The target is a DUF2695 domain-containing protein from Planctomycetota, and the sequence used here may be just one domain of it. The binding site spans two stretches of helix and loop, mixing hydrophobic side chains, acidic ones and exposed backbone.

Target sequence: MSDPKADARAKLGLSADQFKSLRAFLDGSSFKIKPVCDHSHTRTEEWAGRMGLDMEALVDVLKSMGGACDCKVLAQVTPDKFGW

The binder is an antibody Fv, with this starting sequence: VH: EVQLQQSGPELVQPGASVKISCKTSGYSFTFQILHWVKQSHGKSLEWIGGIKTYKGKTSYKQSFKDKATLTVDKSSSTAYMELNSLTSEDSAVYYCATHGGQYWGQGTLVTVSA VL: DILLTQSPAILSVSPGERVSFSCRASQSVGDYLHWFQQRINGSPRLLIEYTTDLASGIPSRFSGSGSGTDFTLTINSVESEDIADYYCQQVKSKHPTFGSGTKLEIK

In silico complex, binder last:
């Protein structure tokens, strides 16, 4: 493979639109109230449920990319890794 | 684009088994929750069961627990439903669909001949 | 299992008319009710999720309302492309169920 960003996209398994939606969900809905990262994937799992996706599968993939919790998904699983 | 492509129509004898496939494309198979739905001619849609593709976890409507078996093959991004001990009451169109119903297969007609 | 009763079985209206489809559940399903359209020879198509939420790509002439046990799908101004069967589905229980369907005919 000559394109590491394409490899990253294949590993992630979400479309650009889905990924953008996930990030907006994690970033935009709770930070005005001083959300506390509880070192879980609660918000990610909520998003997965809304999208009709397998929560366990999504969380496992995000963990493999540095997304150890909701906060780390935002900090470590970033658009530039996918060419987005 | 997400597509669910089902196997073609089946004409089978009573007592036989049939295995219907549902191949997904345009979407990662890893995250799917796939459902199977029966529709007899002129009748309502009836949920049969569902499968999470990640670990193969299944759930079934009670009336289908001994009739249907749901499996997945991750290497081909394909889900399967096997129907056993077919009778004329099993003649129907069978659909696969994503969770929440956003995408549906085209349906597979199963006809159990007398 | 939760029984969904749709009425009437057939609706026949002229283009441009407002039409409403009724779905009644045998016990409360909260807002966990979806609506589907199925044209002749077609697969079901999601119209409304969670009682009121318009699915992606669905025209705004479709809307949903209700709660608990009584639900309504409305087409504000019927178009000829709306000829189809319409189904409600509850997803409150682990065993989703569908209504018997309402056929829309357009004169």
């Amino acid at each position: 493979m000559s394109d590491p960003k394409a490899d990253a996209r294949a590993k992630l398994g979400l479309s650009a639109d889905q990924f953008k939606s996930l990030r907006a969900f994690l970033d935009g809905s709770s930070f005005k109230i001083k959300p506390v990262c509880d070192h879980s994937h609660t918000r990610t799992e909520e998003w997965a449920g809304r999208m009709g996706l397998d929560m366990e599968a999504l969380v496992d993939v995000l963990k493999s990319m540095g997304g150890a919790c909701d906060c780390k998904v935002l900090a470590q699983v970033t658009p530039d890794k996918f060419g987005w | 684009e997400v597509q669910l492509q089902q196997s073609g129509p089946e004409l089978v004898q009573p007592g036989a088994s049939v295995k219907i496939s549902c191949k997904t494309s345009g979407y990662s198979f890893t995250f799917q929750i796939l459902h199977w739905v029966k529709q007899s001619h002129g009748k309502s849609l009836e949920w049969i069961g569902g499968i999470k593709t990640y670990k193969g976890k299944t759930s079934y409507k009670q009336s289908f627990k001994d009739k249907a078996t749901l499996t997945v093959d991750k290497s081909s991004s394909t889900a399967y439903m096997e129907l056993n001990s077919l009778t004329s009451e099993d003649s129907a169109v069978y659909y696969c669909a994503t969770h929440g119903g956003q995408y549906w297969g085209q349906g597979t007609l199963v006809t159990v001949s007398a | 299992d939760i029984l969904l009763t749709q009425s009437p079985a057939i609706l026949s209206v002229s283009p441009g008319e407002r039409v409403s489809f009724s779905c009644r559940a045998s016990q409360s399903v909260g807002d966990y009710l979806h609506w589907f359209q199925q044209r002749i020879n077609g697969s079901p198509r999601l119209l409304i999720e969670y009682t009121t939420d318009l699915a992606s790509g669905i025209p705004s002439r479709f809307s949903g309302s209700g709660s608990g046990t009584d639900f309504t799908l409305t087409i504000n101004s019927v178009e000829s492309e709306d000829i189809a069967d319409y189904y409600c589905q509850q997803v409150k229980s682990k065993h989703p169920t569908f209504g018997s369907g309402t056929k829309l005919e357009i004169k």

Residues are numbered sequentially along each chain, not by an antibody scheme. All structures and outcomes here are computed, and none has been tested in the lab.

At the start, heavy-chain CDR-H1 lies against the target's L12–Q18 stretch and reaches across to L53–V61. CDR-H2 faces the target's acidic D54, E56 and D60, while CDR-H3 meets its G52. Each candidate is built on, and compared with, the best design so far, called the working design.

The first candidate combines heavy-chain F31→L and Y54→P, and it ranks far lower. In CDR-H1, F31 fills a hydrophobic patch that includes the target's L12, L14, L53 and L58. In CDR-H2, Y54 lies against the target's E56, A57 and D60 and hydrogen-bonds to D60. Proline cannot supply that bond and may distort the loop, but the candidate has no reliable pose to inspect.

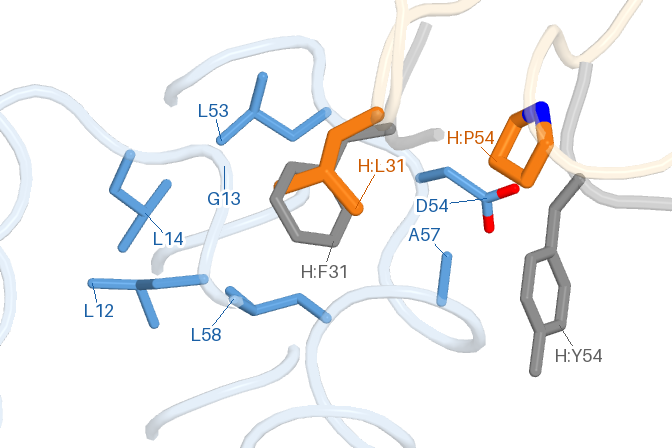
Heavy-chain F31→L and Y54→P, with old side chains in gray, new ones in orange, and target residues including L14, L53 and A57 in blue. The close-ups each come from a single predicted structure, whose polar contacts are dashed; the discussion ignores those that don't recur across predictions.

Heavy-chain Y54→P with K55→I is computed to be strongly unfavorable. Besides the tyrosine, this removes the CDR-H2 lysine that forms a salt bridge with the target's E56. Both polar partners for those acidic side chains become nonpolar, a plausible mismatch, although the placement is again uncertain.

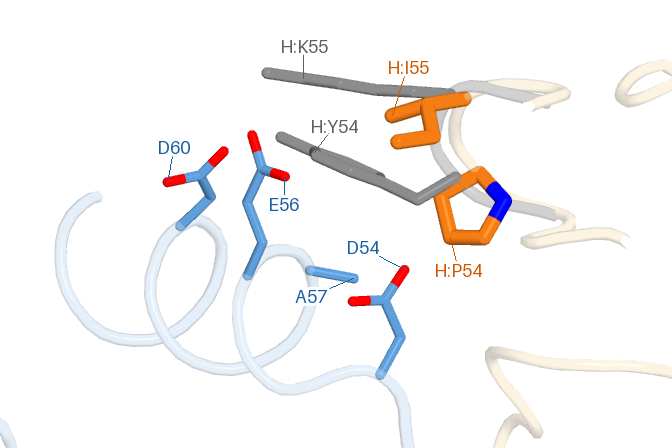
Heavy-chain Y54→P and K55→I, laid onto the earlier pose, near target E56, A57 and D60.

Next come heavy-chain F31→G and I33→V, which are expected to hurt badly. I33, also in CDR-H1, rests on the target's L53 and D54. No dependable pose emerges, but shrinking both residues would leave much less side chain to cover the hydrophobic patch.

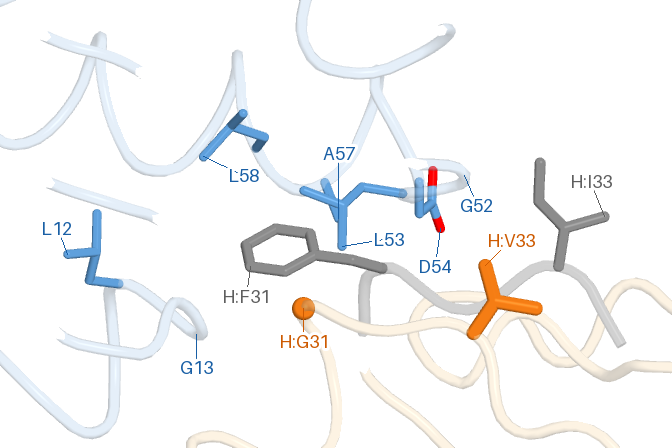
Heavy-chain F31→G and I33→V beside target L12, L53, D54 and L58.

With heavy-chain T30→I and H99→Q, the candidate ranks higher. In CDR-H1, T30 only grazes the target's D54 and A57, and isoleucine extends that light contact to V61. In CDR-H3, glutamine sits against the target's G52 as histidine did. These small differences do not clearly explain the gain. Both substitutions enter the working design.

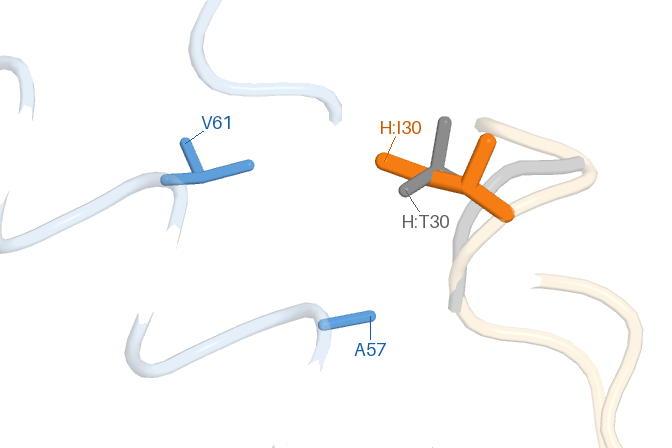
Heavy-chain T30→I next to target A57 and V61.

Heavy-chain Y54→G plus Q99→N ranks much lower. Glycine gives up the tyrosine's packing and hydrogen bond, and the shorter asparagine hardly reaches the target's G52. Heavy-chain I33 also loses the target's L53. Heavy-chain K55 forms a salt bridge with the target's D60 but stops packing on E56, and the new charge pair apparently cannot offset the losses.

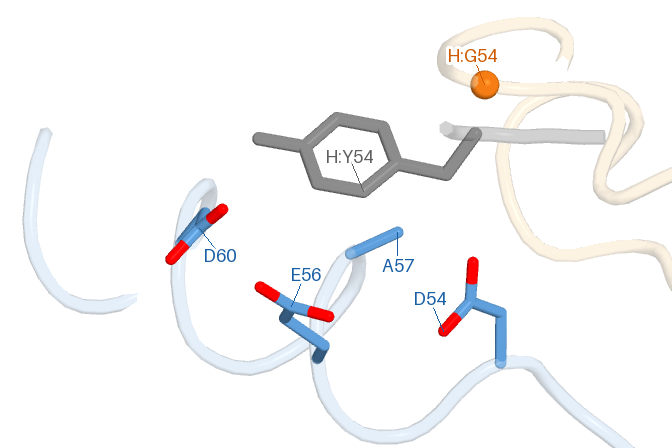
Heavy-chain Y54→G with target D54, E56, A57 and D60.

The pairing of heavy-chain I33→E and Y54→F is computed to be highly unfavorable. Glutamate would put a negative charge beside the target's D54, and phenylalanine lacks the hydroxyl that bonds to its D60. Either could matter, and the pose is too uncertain to tell.

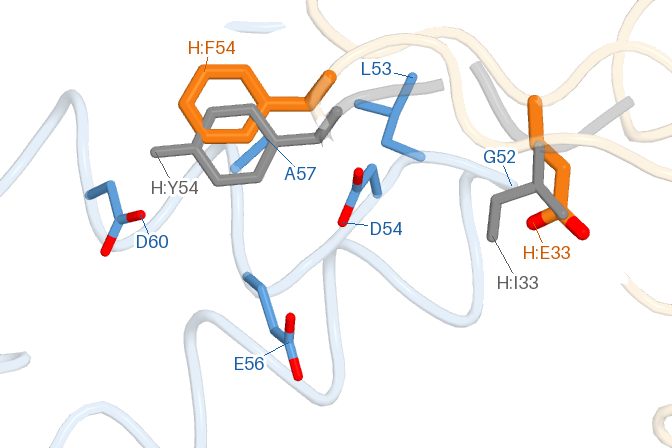
Heavy-chain I33→E and Y54→F near target L53, D54 and D60.

Heavy-chain Y27→K together with F31→V is expected to hurt. In the working design, Y27 of CDR-H1 leans on the target's L53, whereas lysine just brushes G13 and S15. Valine keeps the backbone hydrogen bond to the target's D54 but none of the phenylalanine's packing, suggesting it is too short for the patch. Light-chain Y50 gains a hydrogen bond to the target's R50 backbone, without rescuing the candidate.

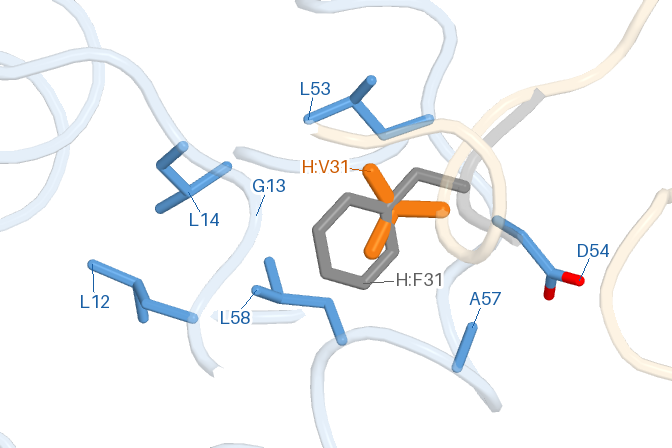
Heavy-chain F31→V among target L12, L14, L53 and L58.

A candidate carrying heavy-chain Y54→F and K55→T ranks far below the working design. Phenylalanine still meets the target's A57 but loses E56 and D60, and threonine makes no lasting contact in place of the salt bridge. A ring alone seems insufficient on this acidic face, though the two losses cannot be separated.

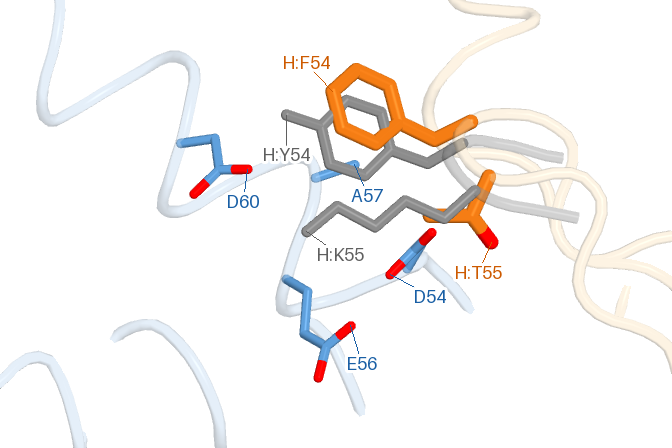
Heavy-chain Y54→F and K55→T opposite target E56, A57 and D60.

Substituting heavy-chain Y27→N and I33→Q is computed to be unfavorable. Asparagine trades the tyrosine's packing on the target's L53 for faint contact with S15 and Q18. Glutamine keeps the isoleucine's partners and adds a hydrogen bond to the target's L53 backbone. That bond may not repay the cost of taking a polar group out of water, or the lost ring may be responsible.

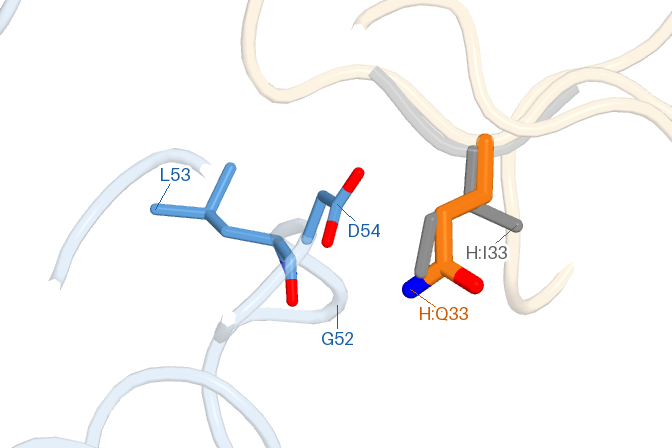
Heavy-chain I33→Q beside target G52, L53 and D54.

Heavy-chain F31→L combined with Y54→G ranks lower. Leucine holds the target's G13, L14, A57 and L58 and keeps the backbone bond to D54, while letting go of L12, L53 and V61. Glycine has none of the tyrosine's contacts. Heavy-chain K52 and K55 form salt bridges with the target's D54 and D60 respectively, though K55 no longer packs on E56.

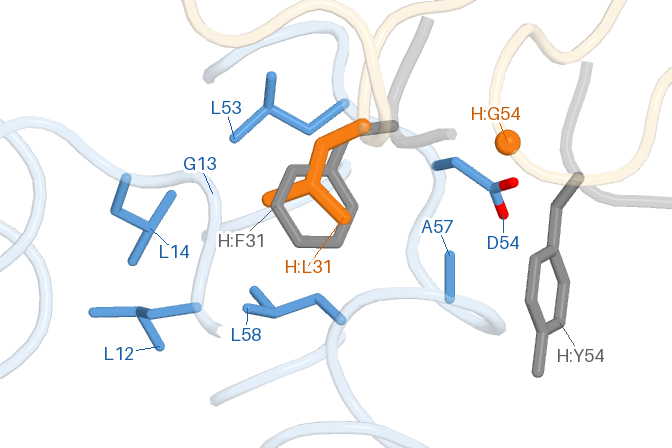
Heavy-chain F31→L with target G13, L14, A57 and L58.

When heavy-chain S28→G accompanies F31→L, the result is computed to be favorable. Leucine makes the same contacts as in the previous candidate, so it can evidently serve in this patch, which points to Y54→G as the likelier problem there. At position 28 in CDR-H1, glycine loosens the serine's contact with the target's G13. The contacts do not explain the gain, although glycine might let the loop settle more comfortably. Both substitutions are carried forward.

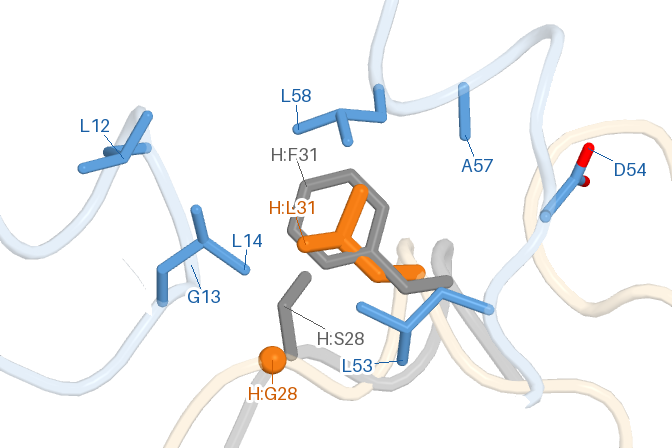
Heavy-chain S28→G and F31→L near target G13, L14, A57 and L58.

Heavy-chain Y54→G with Q99→H is expected to hurt considerably. The restored histidine contacts the target's G52 just as glutamine does, so the visible damage is in CDR-H2. The tyrosine's contacts vanish, along with heavy-chain K55's packing on the target's E56. Salt bridges from the neighboring lysines to the target's D54 and D60 again appear to be poor compensation.

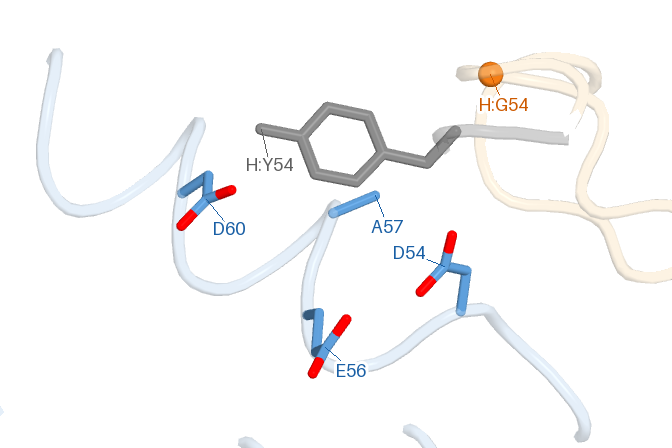
Heavy-chain Y54→G facing target D54, E56, A57 and D60.

Another candidate joins heavy-chain Q32→L to Y54→A and ranks much lower. Q32 in CDR-H1 has only a glancing contact with the target's L53, and leucine makes no consistent one. Alanine skims the target's D54 and A57 without reaching D60. The pose shifts as well, as might happen if the tyrosine helps set the antibody's orientation.

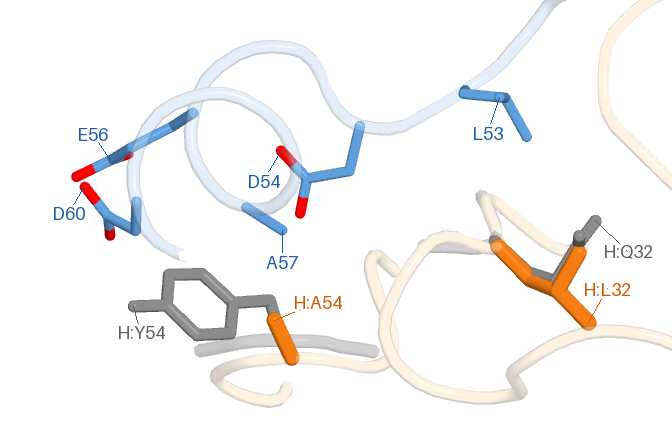
Heavy-chain Q32→L and Y54→A near target L53, A57 and D60.

Heavy-chain Y27→R and Q102→R together are expected to help. By now Y27 lies against the target's L14 and S15. Arginine keeps those contacts, adds G13 and hydrogen-bonds to the L14 backbone. In CDR-H3, Q102 has no stable contact, but arginine packs against the target's M51 and bonds to the backbone of R50 and M51.

Arginine's long reach and hydrogen-bond donors suit exposed backbone carbonyls, such as those at the end of a helix. That may explain the gain, though neither substitution is tested alone. Both join the working design.

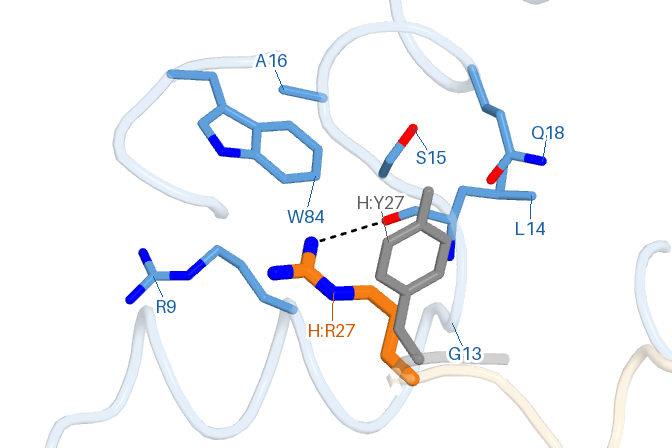
Heavy-chain Y27→R beside target G13, L14, S15 and Q18.

With heavy-chain R27→L and I33→V, the candidate ranks about the same, and the working design is kept. Leucine drops the arginine's contacts, valine retains the target's D54 but not L53, and heavy-chain R102 loses its bond to the target's M51 backbone. The contacts do not account for so little change, but it suggests that R27 is dispensable here.

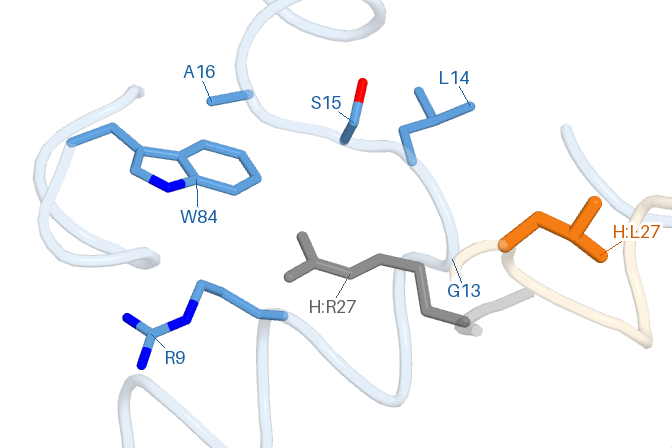
Heavy-chain R27→L near target G13, L14 and S15.

Heavy-chain G28→S alongside G100→T is computed to be unfavorable. Serine regains its packing on the target's G13, while heavy-chain R27 trades G13 for Q18. In CDR-H3, threonine lightly touches the target's M51 as well as the G52 that glycine grazed, and heavy-chain R102 loses both its packing and its bond to M51. The added side chains may be displacing useful neighbors.

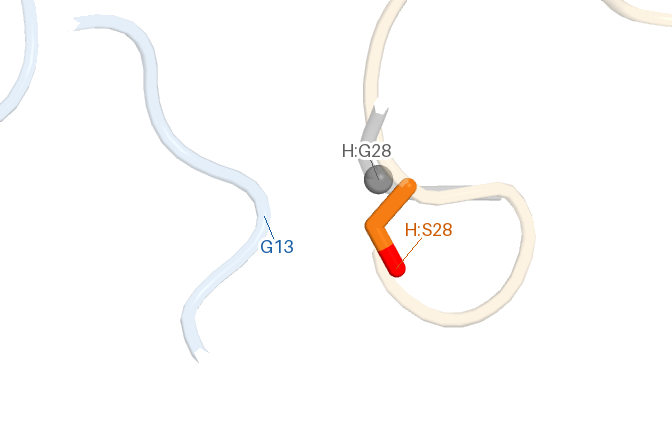
Heavy-chain G28→S next to target G13.

The combination of heavy-chain Q32→H and I33→M ranks lower. Histidine stays as marginal to the target's L53 as glutamine was, and methionine adds G52 to the isoleucine's contacts. Light-chain Y50 gains a bond to the target's R50 backbone, while heavy-chain R102 stops packing on M51. That loss, or methionine's greater flexibility, could contribute, but no cause stands out.

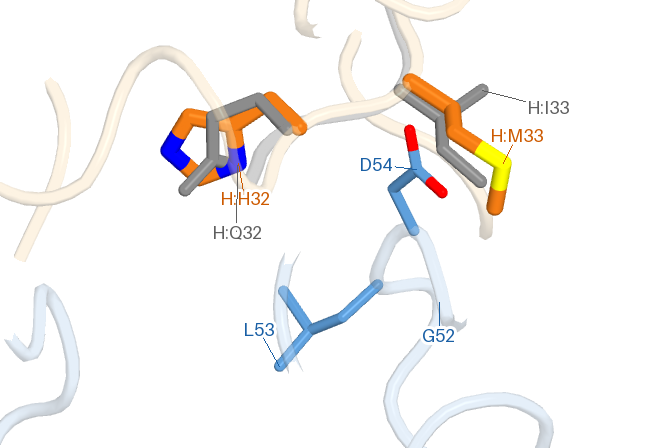
Heavy-chain Q32→H and I33→M with target G52, L53 and D54.

Heavy-chain Y54→G with light-chain D53→N is expected to hurt badly. In CDR-L2, asparagine gives up the aspartate's slight contact with the target's R50, along with any charge attraction. Glycine again forfeits the tyrosine's contacts, and heavy-chain K55 bridges to the target's D60 while losing its packing on E56. Heavy-chain R27 also slips off the target's G13 and L14, so the disturbance extends beyond CDR-H2.

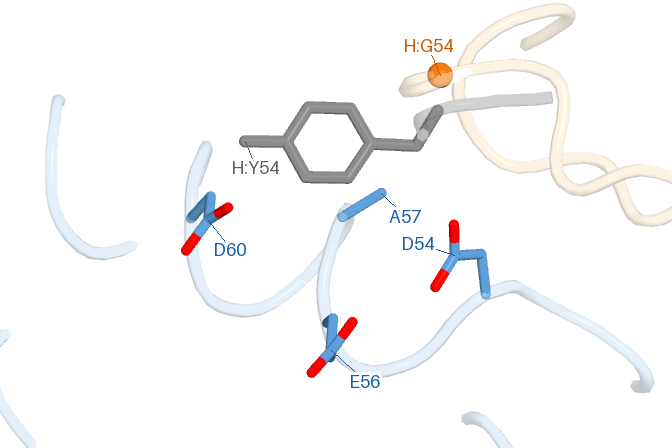
Heavy-chain Y54→G across from target D54, E56, A57 and D60.

The best design overall carries heavy-chain Y27→R, S28→G, T30→I, F31→L, H99→Q and Q102→R. It ranks far higher than the starting antibody and has a confidently predicted interface.

Final sequence: VH: EVQLQQSGPELVQPGASVKISCKTSGRGFILQILHWVKQSHGKSLEWIGGIKTYKGKTSYKQSFKDKATLTVDKSSSTAYMELNSLTSEDSAVYYCATQGGRYWGQGTLVTVSA VL: DILLTQSPAILSVSPGERVSFSCRASQSVGDYLHWFQQRINGSPRLLIEYTTDLASGIPSRFSGSGSGTDFTLTINSVESEDIADYYCQQVKSKHPTFGSGTKLEIK

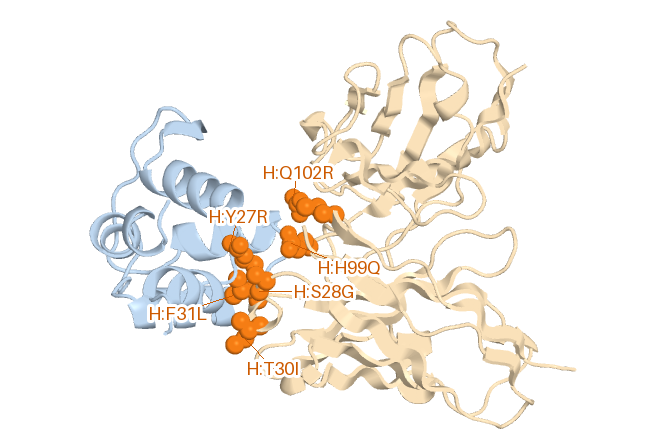
The final complex, with the target in pale blue, the binder in pale orange and the side chains that differ from the start as orange spheres.

The predictions most consistently favor tyrosine at heavy-chain 54, where a ring covers the target's E56 and A57 and a hydroxyl bonds to D60. Every candidate replacing it ranks lower, although each carries a second substitution. Beside it, heavy-chain K55 and K52 offer positive charge to the target's E56 and D54.

Against the target's L14, A57 and L58, the predictions favor a sizable hydrophobic residue at heavy-chain 31, leucine or phenylalanine, with its backbone bonded to the target's D54. Heavy-chain 33 appears to suit a compact, branched hydrophobic residue, isoleucine or perhaps valine.

At the edges, the favored design uses heavy-chain R102 to reach the target's R50 and M51 backbone, with light-chain Y50 resting on R50. Heavy-chain Q99 ends up bonding to the target's Q18 and packing on L53. Heavy-chain R27 bonds to the target's L14 backbone but seems replaceable, and glycines at heavy-chain 28 and 100 may leave the arginines room.

The predictions argue against removing the ring or hydroxyl at heavy-chain 54, shrinking 31 to valine or glycine, or making 33 polar or acidic. They also warn against counting on an extra salt bridge or hydrogen bond to make up for lost packing.